The target is octaprenyl diphosphate synthase from Gammaproteobacteria.

Target sequence: MLDYSADGEQLGKNVGDDLNEGKPTLPLLHAMRHGTPEQAQMIRQAIEQGNGRHLLEPVLEAMNACGSLEWTRQRAEEEADKAIAALQVLPDTPWREALIGLAHIAVQRDR

Starting minibinder sequence: QSEERAKAFLKRLKDFGSMSHAEQVEFARPLLPYALEELGEEYDETIRKVAKPMENLFSVLEDLDSR

All structures and outcomes here are computational predictions, not laboratory measurements.

## Variant 1: positions 1 and 53

Replacing Q with S at binder position 1 and P with H at position 53 gives a better predicted binder. Position 1 makes no lasting target contact in either form. In helix 3, H53 keeps the proline's contacts with target K82 and A83, gives up A86 and adds a hydrogen bond to target E79. That bond, or removing proline from a helix, could explain the gain, although neither replacement is tested alone. Both enter the running best.

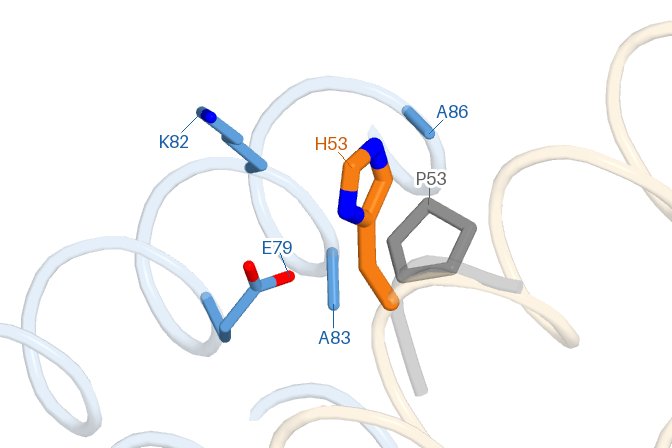
P to H at position 53 beside target E79, K82, A83 and A86, with the old side chain gray, the new one orange and target residues blue. Each close-up shows one of several predicted models, with close polar atoms joined by dashes; the text follows the consensus of the predictions, so the two can differ.

## Variant 2: position 38

E to Q at position 38, in helix 2, is expected to enhance affinity. Both side chains lie against target W95, and binder Y34 now meets that ring too. A neutral amide probably suits this aromatic surface better than a carboxylate, which is costly to shield from water. Q38 is carried forward.

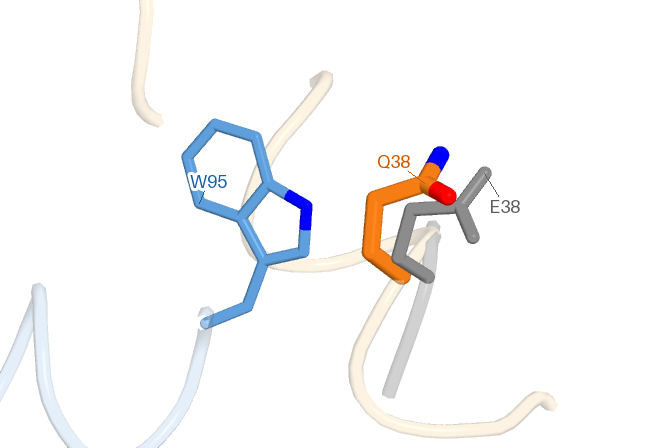
E to Q at position 38, with target W95.

## Variant 3: position 13

L to A at position 13 makes a poorer predicted binder. The leucine reaches from helix 1 to target G101 and L102, whereas alanine only grazes A98. Glycine leaves room on a helix surface, and alanine seems too short to fill it. L13 stays.

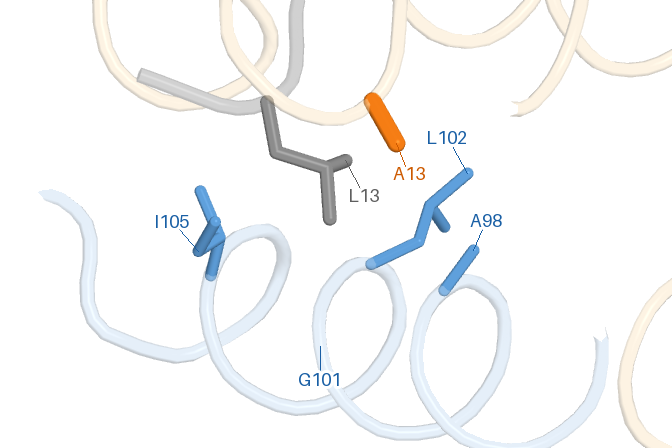
L to A at position 13, with target A98, G101, L102 and I105.

## Variant 4: position 56

Predicted affinity is essentially unchanged by N to D at position 56. The helix 3 asparagine hydrogen-bonds to target E79, while aspartate loses the bond and puts like charges together. The contacts do not explain why this is tolerated. The running best keeps N56.

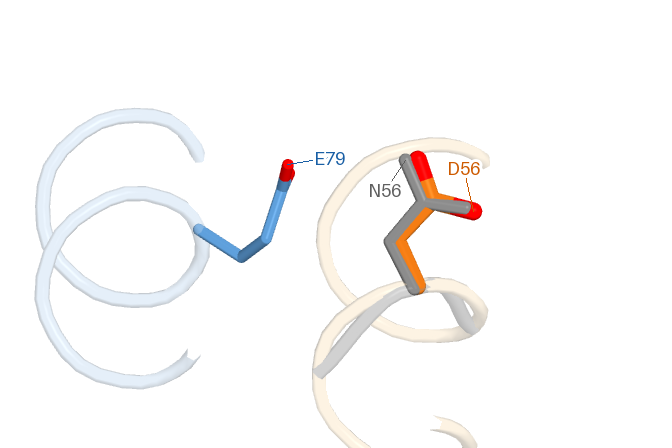
N to D at position 56, with target E79.

## Variant 5: position 57

L to Y at position 57 is expected to reduce affinity sharply. Leucine in helix 3 nestles among target A76, A80 and A103. Tyrosine exchanges A103 for A106, and binder S2, F9 and L13 lose contacts in helix 1. The ring is probably too bulky for this alanine-lined site and is not kept.

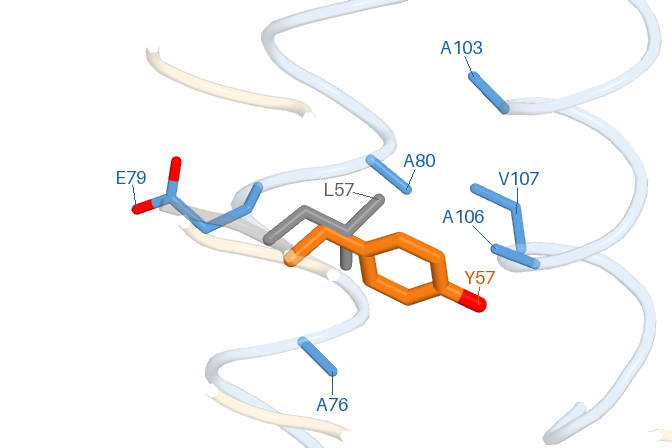
L to Y at position 57, with target A76, E79, A80, A103, A106 and V107.

## Variant 6: position 21

With H to F at position 21, the design is a much poorer predicted binder. The helix 2 histidine hydrogen-bonds to target R111. Phenylalanine cannot make that bond and rests against target R109 instead, while binder F16 loses target A106. The site may favor a polar ring, and H21 remains.

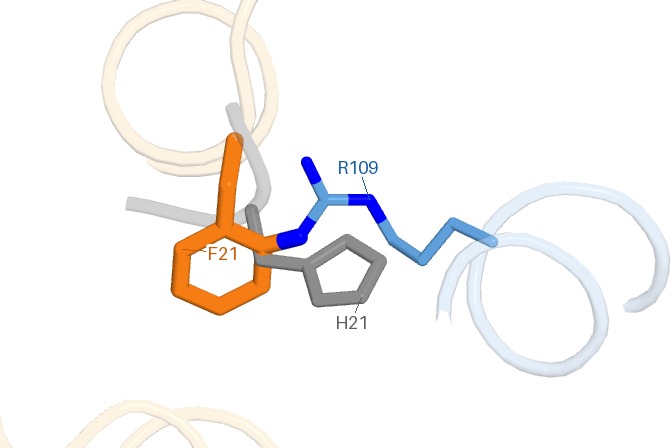
H to F at position 21, with target R109 and the old binder superimposed on the new pose.

## Variant 7: position 10

L to I at position 10 yields a better predicted binder. Both isomers contact target E97 and A98, but binder E3 now reaches target P94, and binder M54 reaches target L102. Branching nearer the backbone may subtly adjust how helix 1 sits. I10 joins the running best.

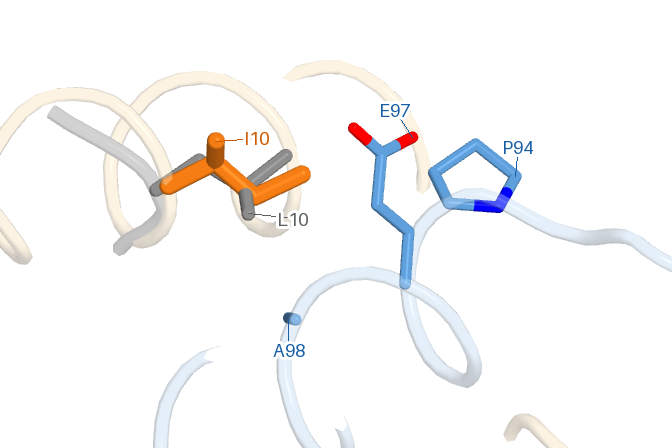
L to I at position 10, with target P94, E97 and A98.

## Variant 8: position 65

D to Y at position 65, late in helix 3, is expected to reduce affinity. The backbone hydrogen bond to target N14 survives, and binder R67 gains a salt bridge to target D18. Binder L13 loses target G101, but the contacts offer no clear cause for the decline. D65 is retained.

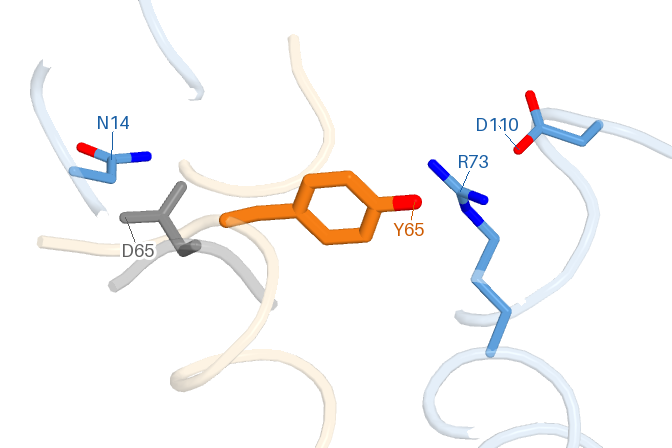
D to Y at position 65, with target N14, R73 and D110.

## Variant 9: position 49

K to L at position 49 leaves predicted affinity about level. Either side chain only brushes target A86 from helix 3, so the added hydrophobicity apparently finds little to cover. The running best keeps K49.

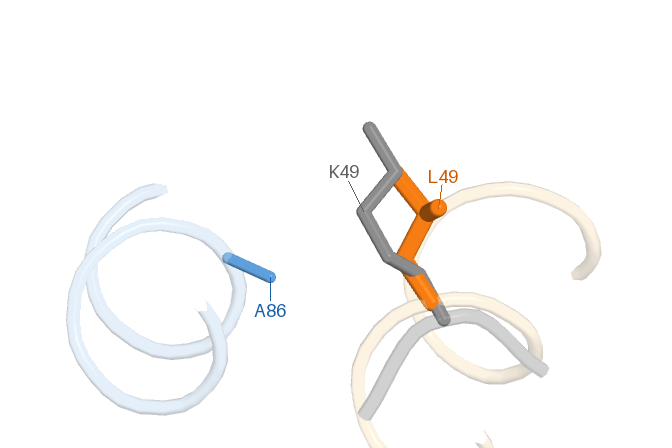
K to L at position 49, with target A86.

## Variant 10: position 7

Little change in affinity is expected from K to R at position 7. Neither helix 1 residue holds a contact with the target, and the positive charge is conserved. Binder F16 loses target I105 and A106 without evident cost. K7 stays.

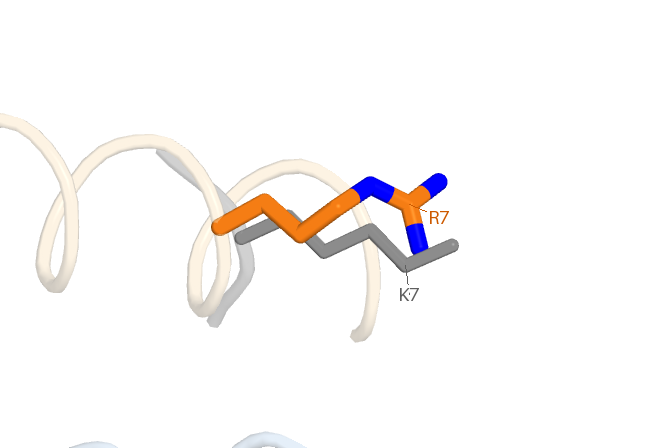
K to R at position 7, with no target residue near enough to draw.

## Variant 11: position 38

Q to D at position 38 produces a far poorer predicted binder. Aspartate gains a hydrogen bond to target W95, but binder S2 loses its backbone bond to that residue and binder L39 also loses contact with it. Glutamine has now outperformed both acids, suggesting that negative charge is unwelcome here even when it brings a hydrogen bond. Q38 remains.

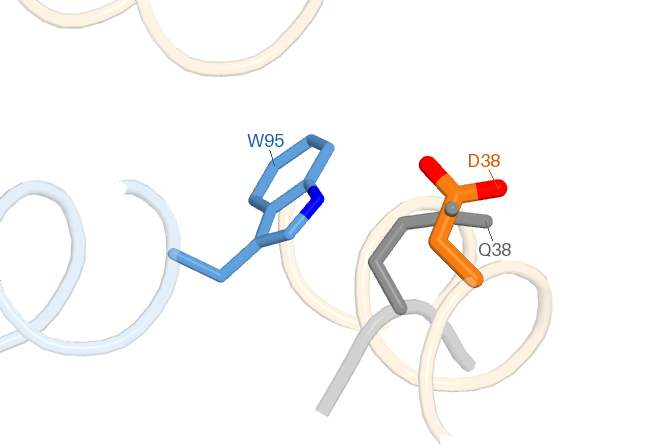
Q to D at position 38, with target W95.

## Variant 12: position 3

Affinity is expected to fall with E to L at position 3. Near the start of helix 1, glutamate lies against target P94, whereas leucine finds no stable partner. Losing that contact may account for the result, so a more hydrophobic residue need not bury more surface. E3 is kept.

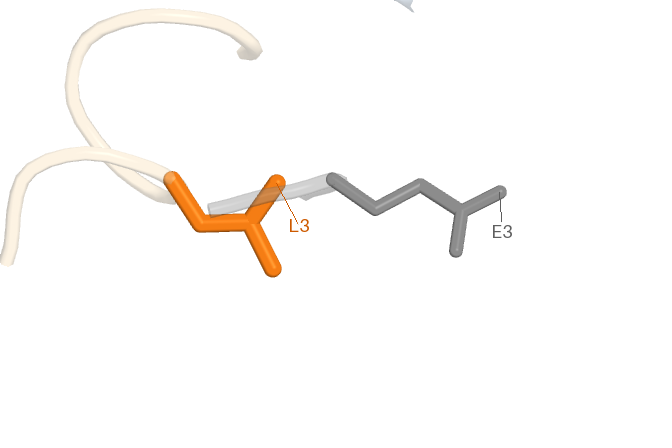
E to L at position 3, with the old binder overlaid on the new pose and no target residue near enough to draw.

## Variant 13: positions 7 and 32

Combining K to R at position 7 with L to F at position 32 is expected to reduce affinity greatly. R7 now touches target P94. In helix 2, F32 presses against target L99, which leucine only skimmed, while binder A35 loses L99 and binder L39 loses target W95 and R96. Since R7 alone made little difference, crowding by the ring is the likelier cause. Neither replacement is adopted.

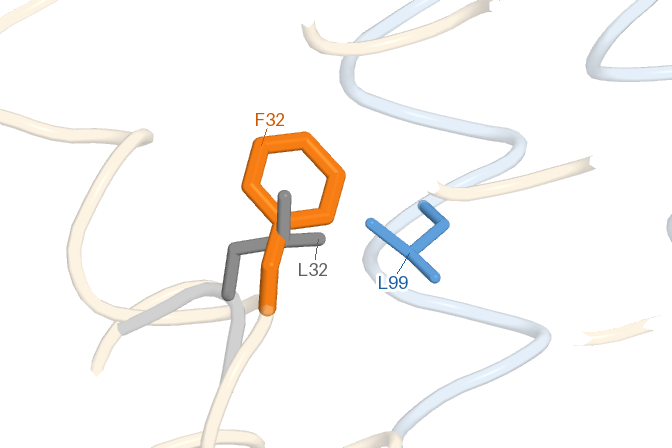
L to F at position 32, with target L99.

## Variant 14: position 17

G to R at position 17 gives a comparable predicted binder. Glycine in helix 1 makes only glancing contact with target I105, and arginine adds an equally faint one with Q108. The long side chain appears to find room but no useful partner. G17 stays.

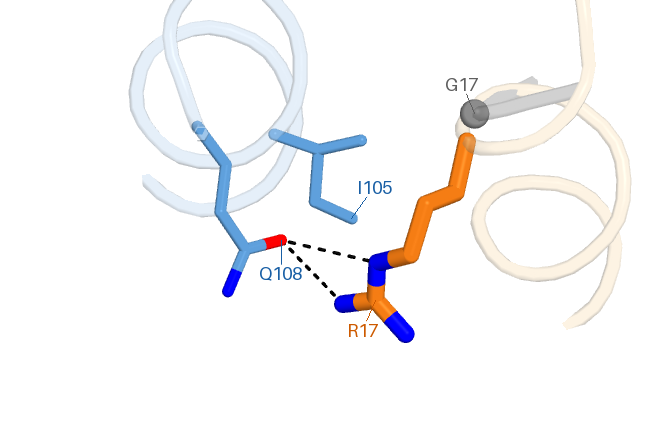
G to R at position 17, with target I105 and Q108.

## Variant 15: positions 34 and 65

Y to Q at position 34, together with D to Y at position 65, makes a much poorer predicted binder. Y65 keeps the backbone bond to target N14 and adds a hydrogen bond to target R73, but Q34 in helix 2 loses the tyrosine's contact with target W95. Y65 alone did less harm, which suggests that the aromatic contact at position 34 matters. The running best is unchanged.

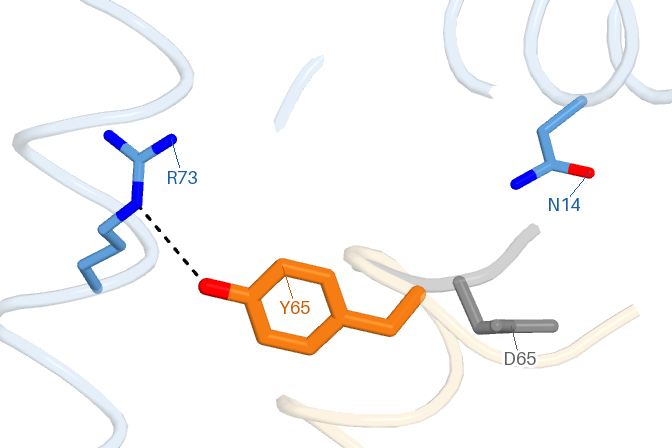
D to Y at position 65, with target N14 and R73.

## Variant 16: position 21

H to F at position 21, now in the design carrying I10, is again expected to reduce affinity steeply. This time histidine only grazes target A106, so a lost bond to R111 cannot be the whole explanation. In both variants F21 settles against target R109 and binder F16 loses A106, hinting that the new ring disturbs nearby packing. H21 is retained.

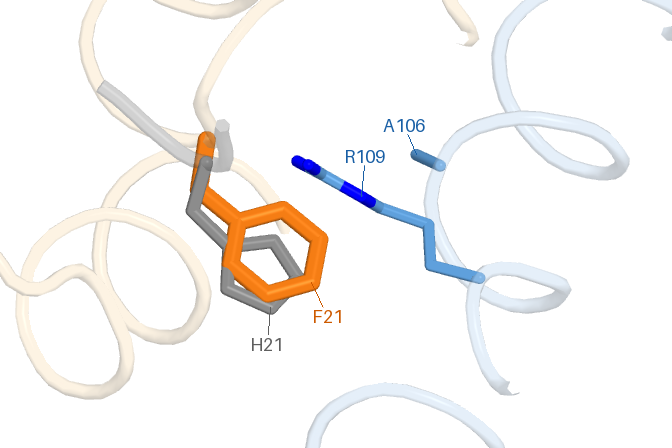
H to F at position 21, with target A106 and R109.

## Variant 17: position 58

A far poorer predicted binder results from F to W at position 58. Phenylalanine in helix 3 sits against target L102, whereas tryptophan leaves it and scarcely reaches I105. Binder E3, F16 and L39 also lose contacts, as though the larger ring unsettles the fit across the helices. F58 remains.

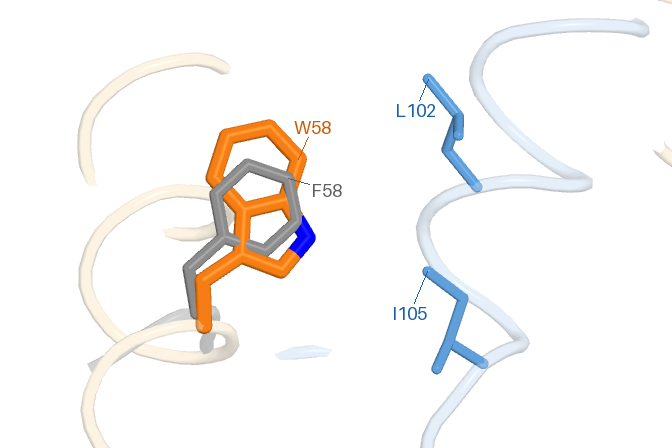
F to W at position 58, with target L102 and I105.

## Variant 18: positions 32 and 61

L to F at position 32 with L to M at position 61 is expected to reduce affinity. M61 in helix 3 reaches target V107, where leucine lightly touched A76 and A106. F32 again meets target L99, while binder A35 loses both L99 and W95. This echoes the earlier suggestion of crowding, although the two effects cannot be separated. Neither replacement is kept.

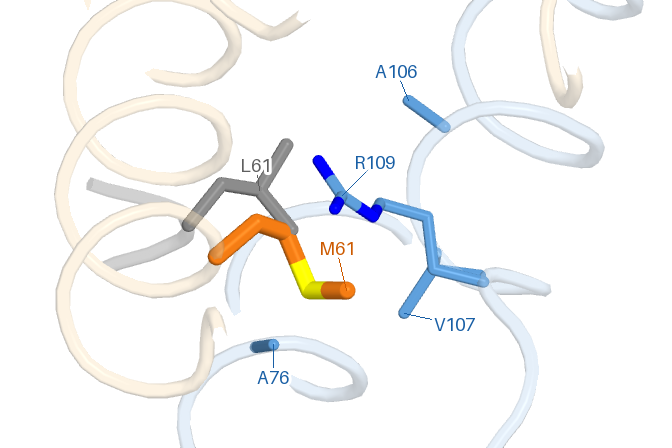
L to M at position 61, with target A76, A106, V107 and R109.

## What the target favors

The best design overall is variant 7, a far better predicted binder than the start, with a confidently modelled interface. It carries S1, I10, Q38 and H53.

Final sequence: SSEERAKAFIKRLKDFGSMSHAEQVEFARPLLPYALEQLGEEYDETIRKVAKHMENLFSVLEDLDSR

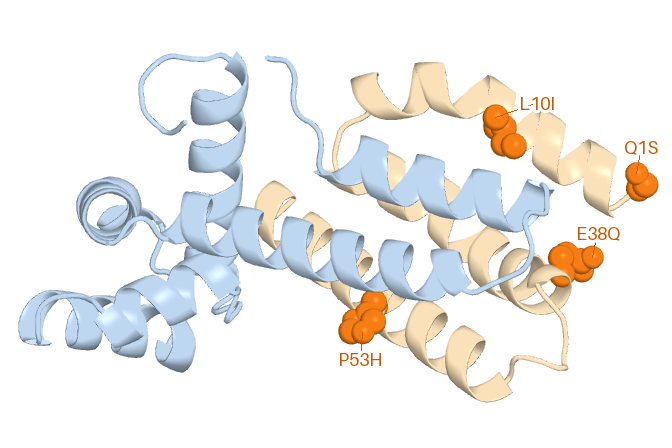
The final complex, with the target pale blue, the binder pale orange and side chains that differ from the start as orange spheres.

The predictions favor close, mostly nonpolar packing against the target's helices. Target W95 is surrounded by binder S2, A6, F9, Y34, A35, Q38 and L39, with an aromatic ring apparently preferred at 34 and a neutral amide at 38. The target stretch from E97 to A106 favors isoleucine at binder position 10, a side chain with leucine's reach at 13 and phenylalanine at 58. Target A76 and A80 suit leucine at 57, and target E79 offers a hydrogen bond to histidine at 53. The models also prefer binder E3, H21 and D65 to the hydrophobic alternatives tried, while positions 7, 17, 49 and 56 tolerate their single replacements.

The predictions argue against an acid at binder position 38, alanine at 13, phenylalanine at 21, and larger rings at 57, 58 and probably 32. On this target, a new contact appears to be worth little if it displaces the packing around it.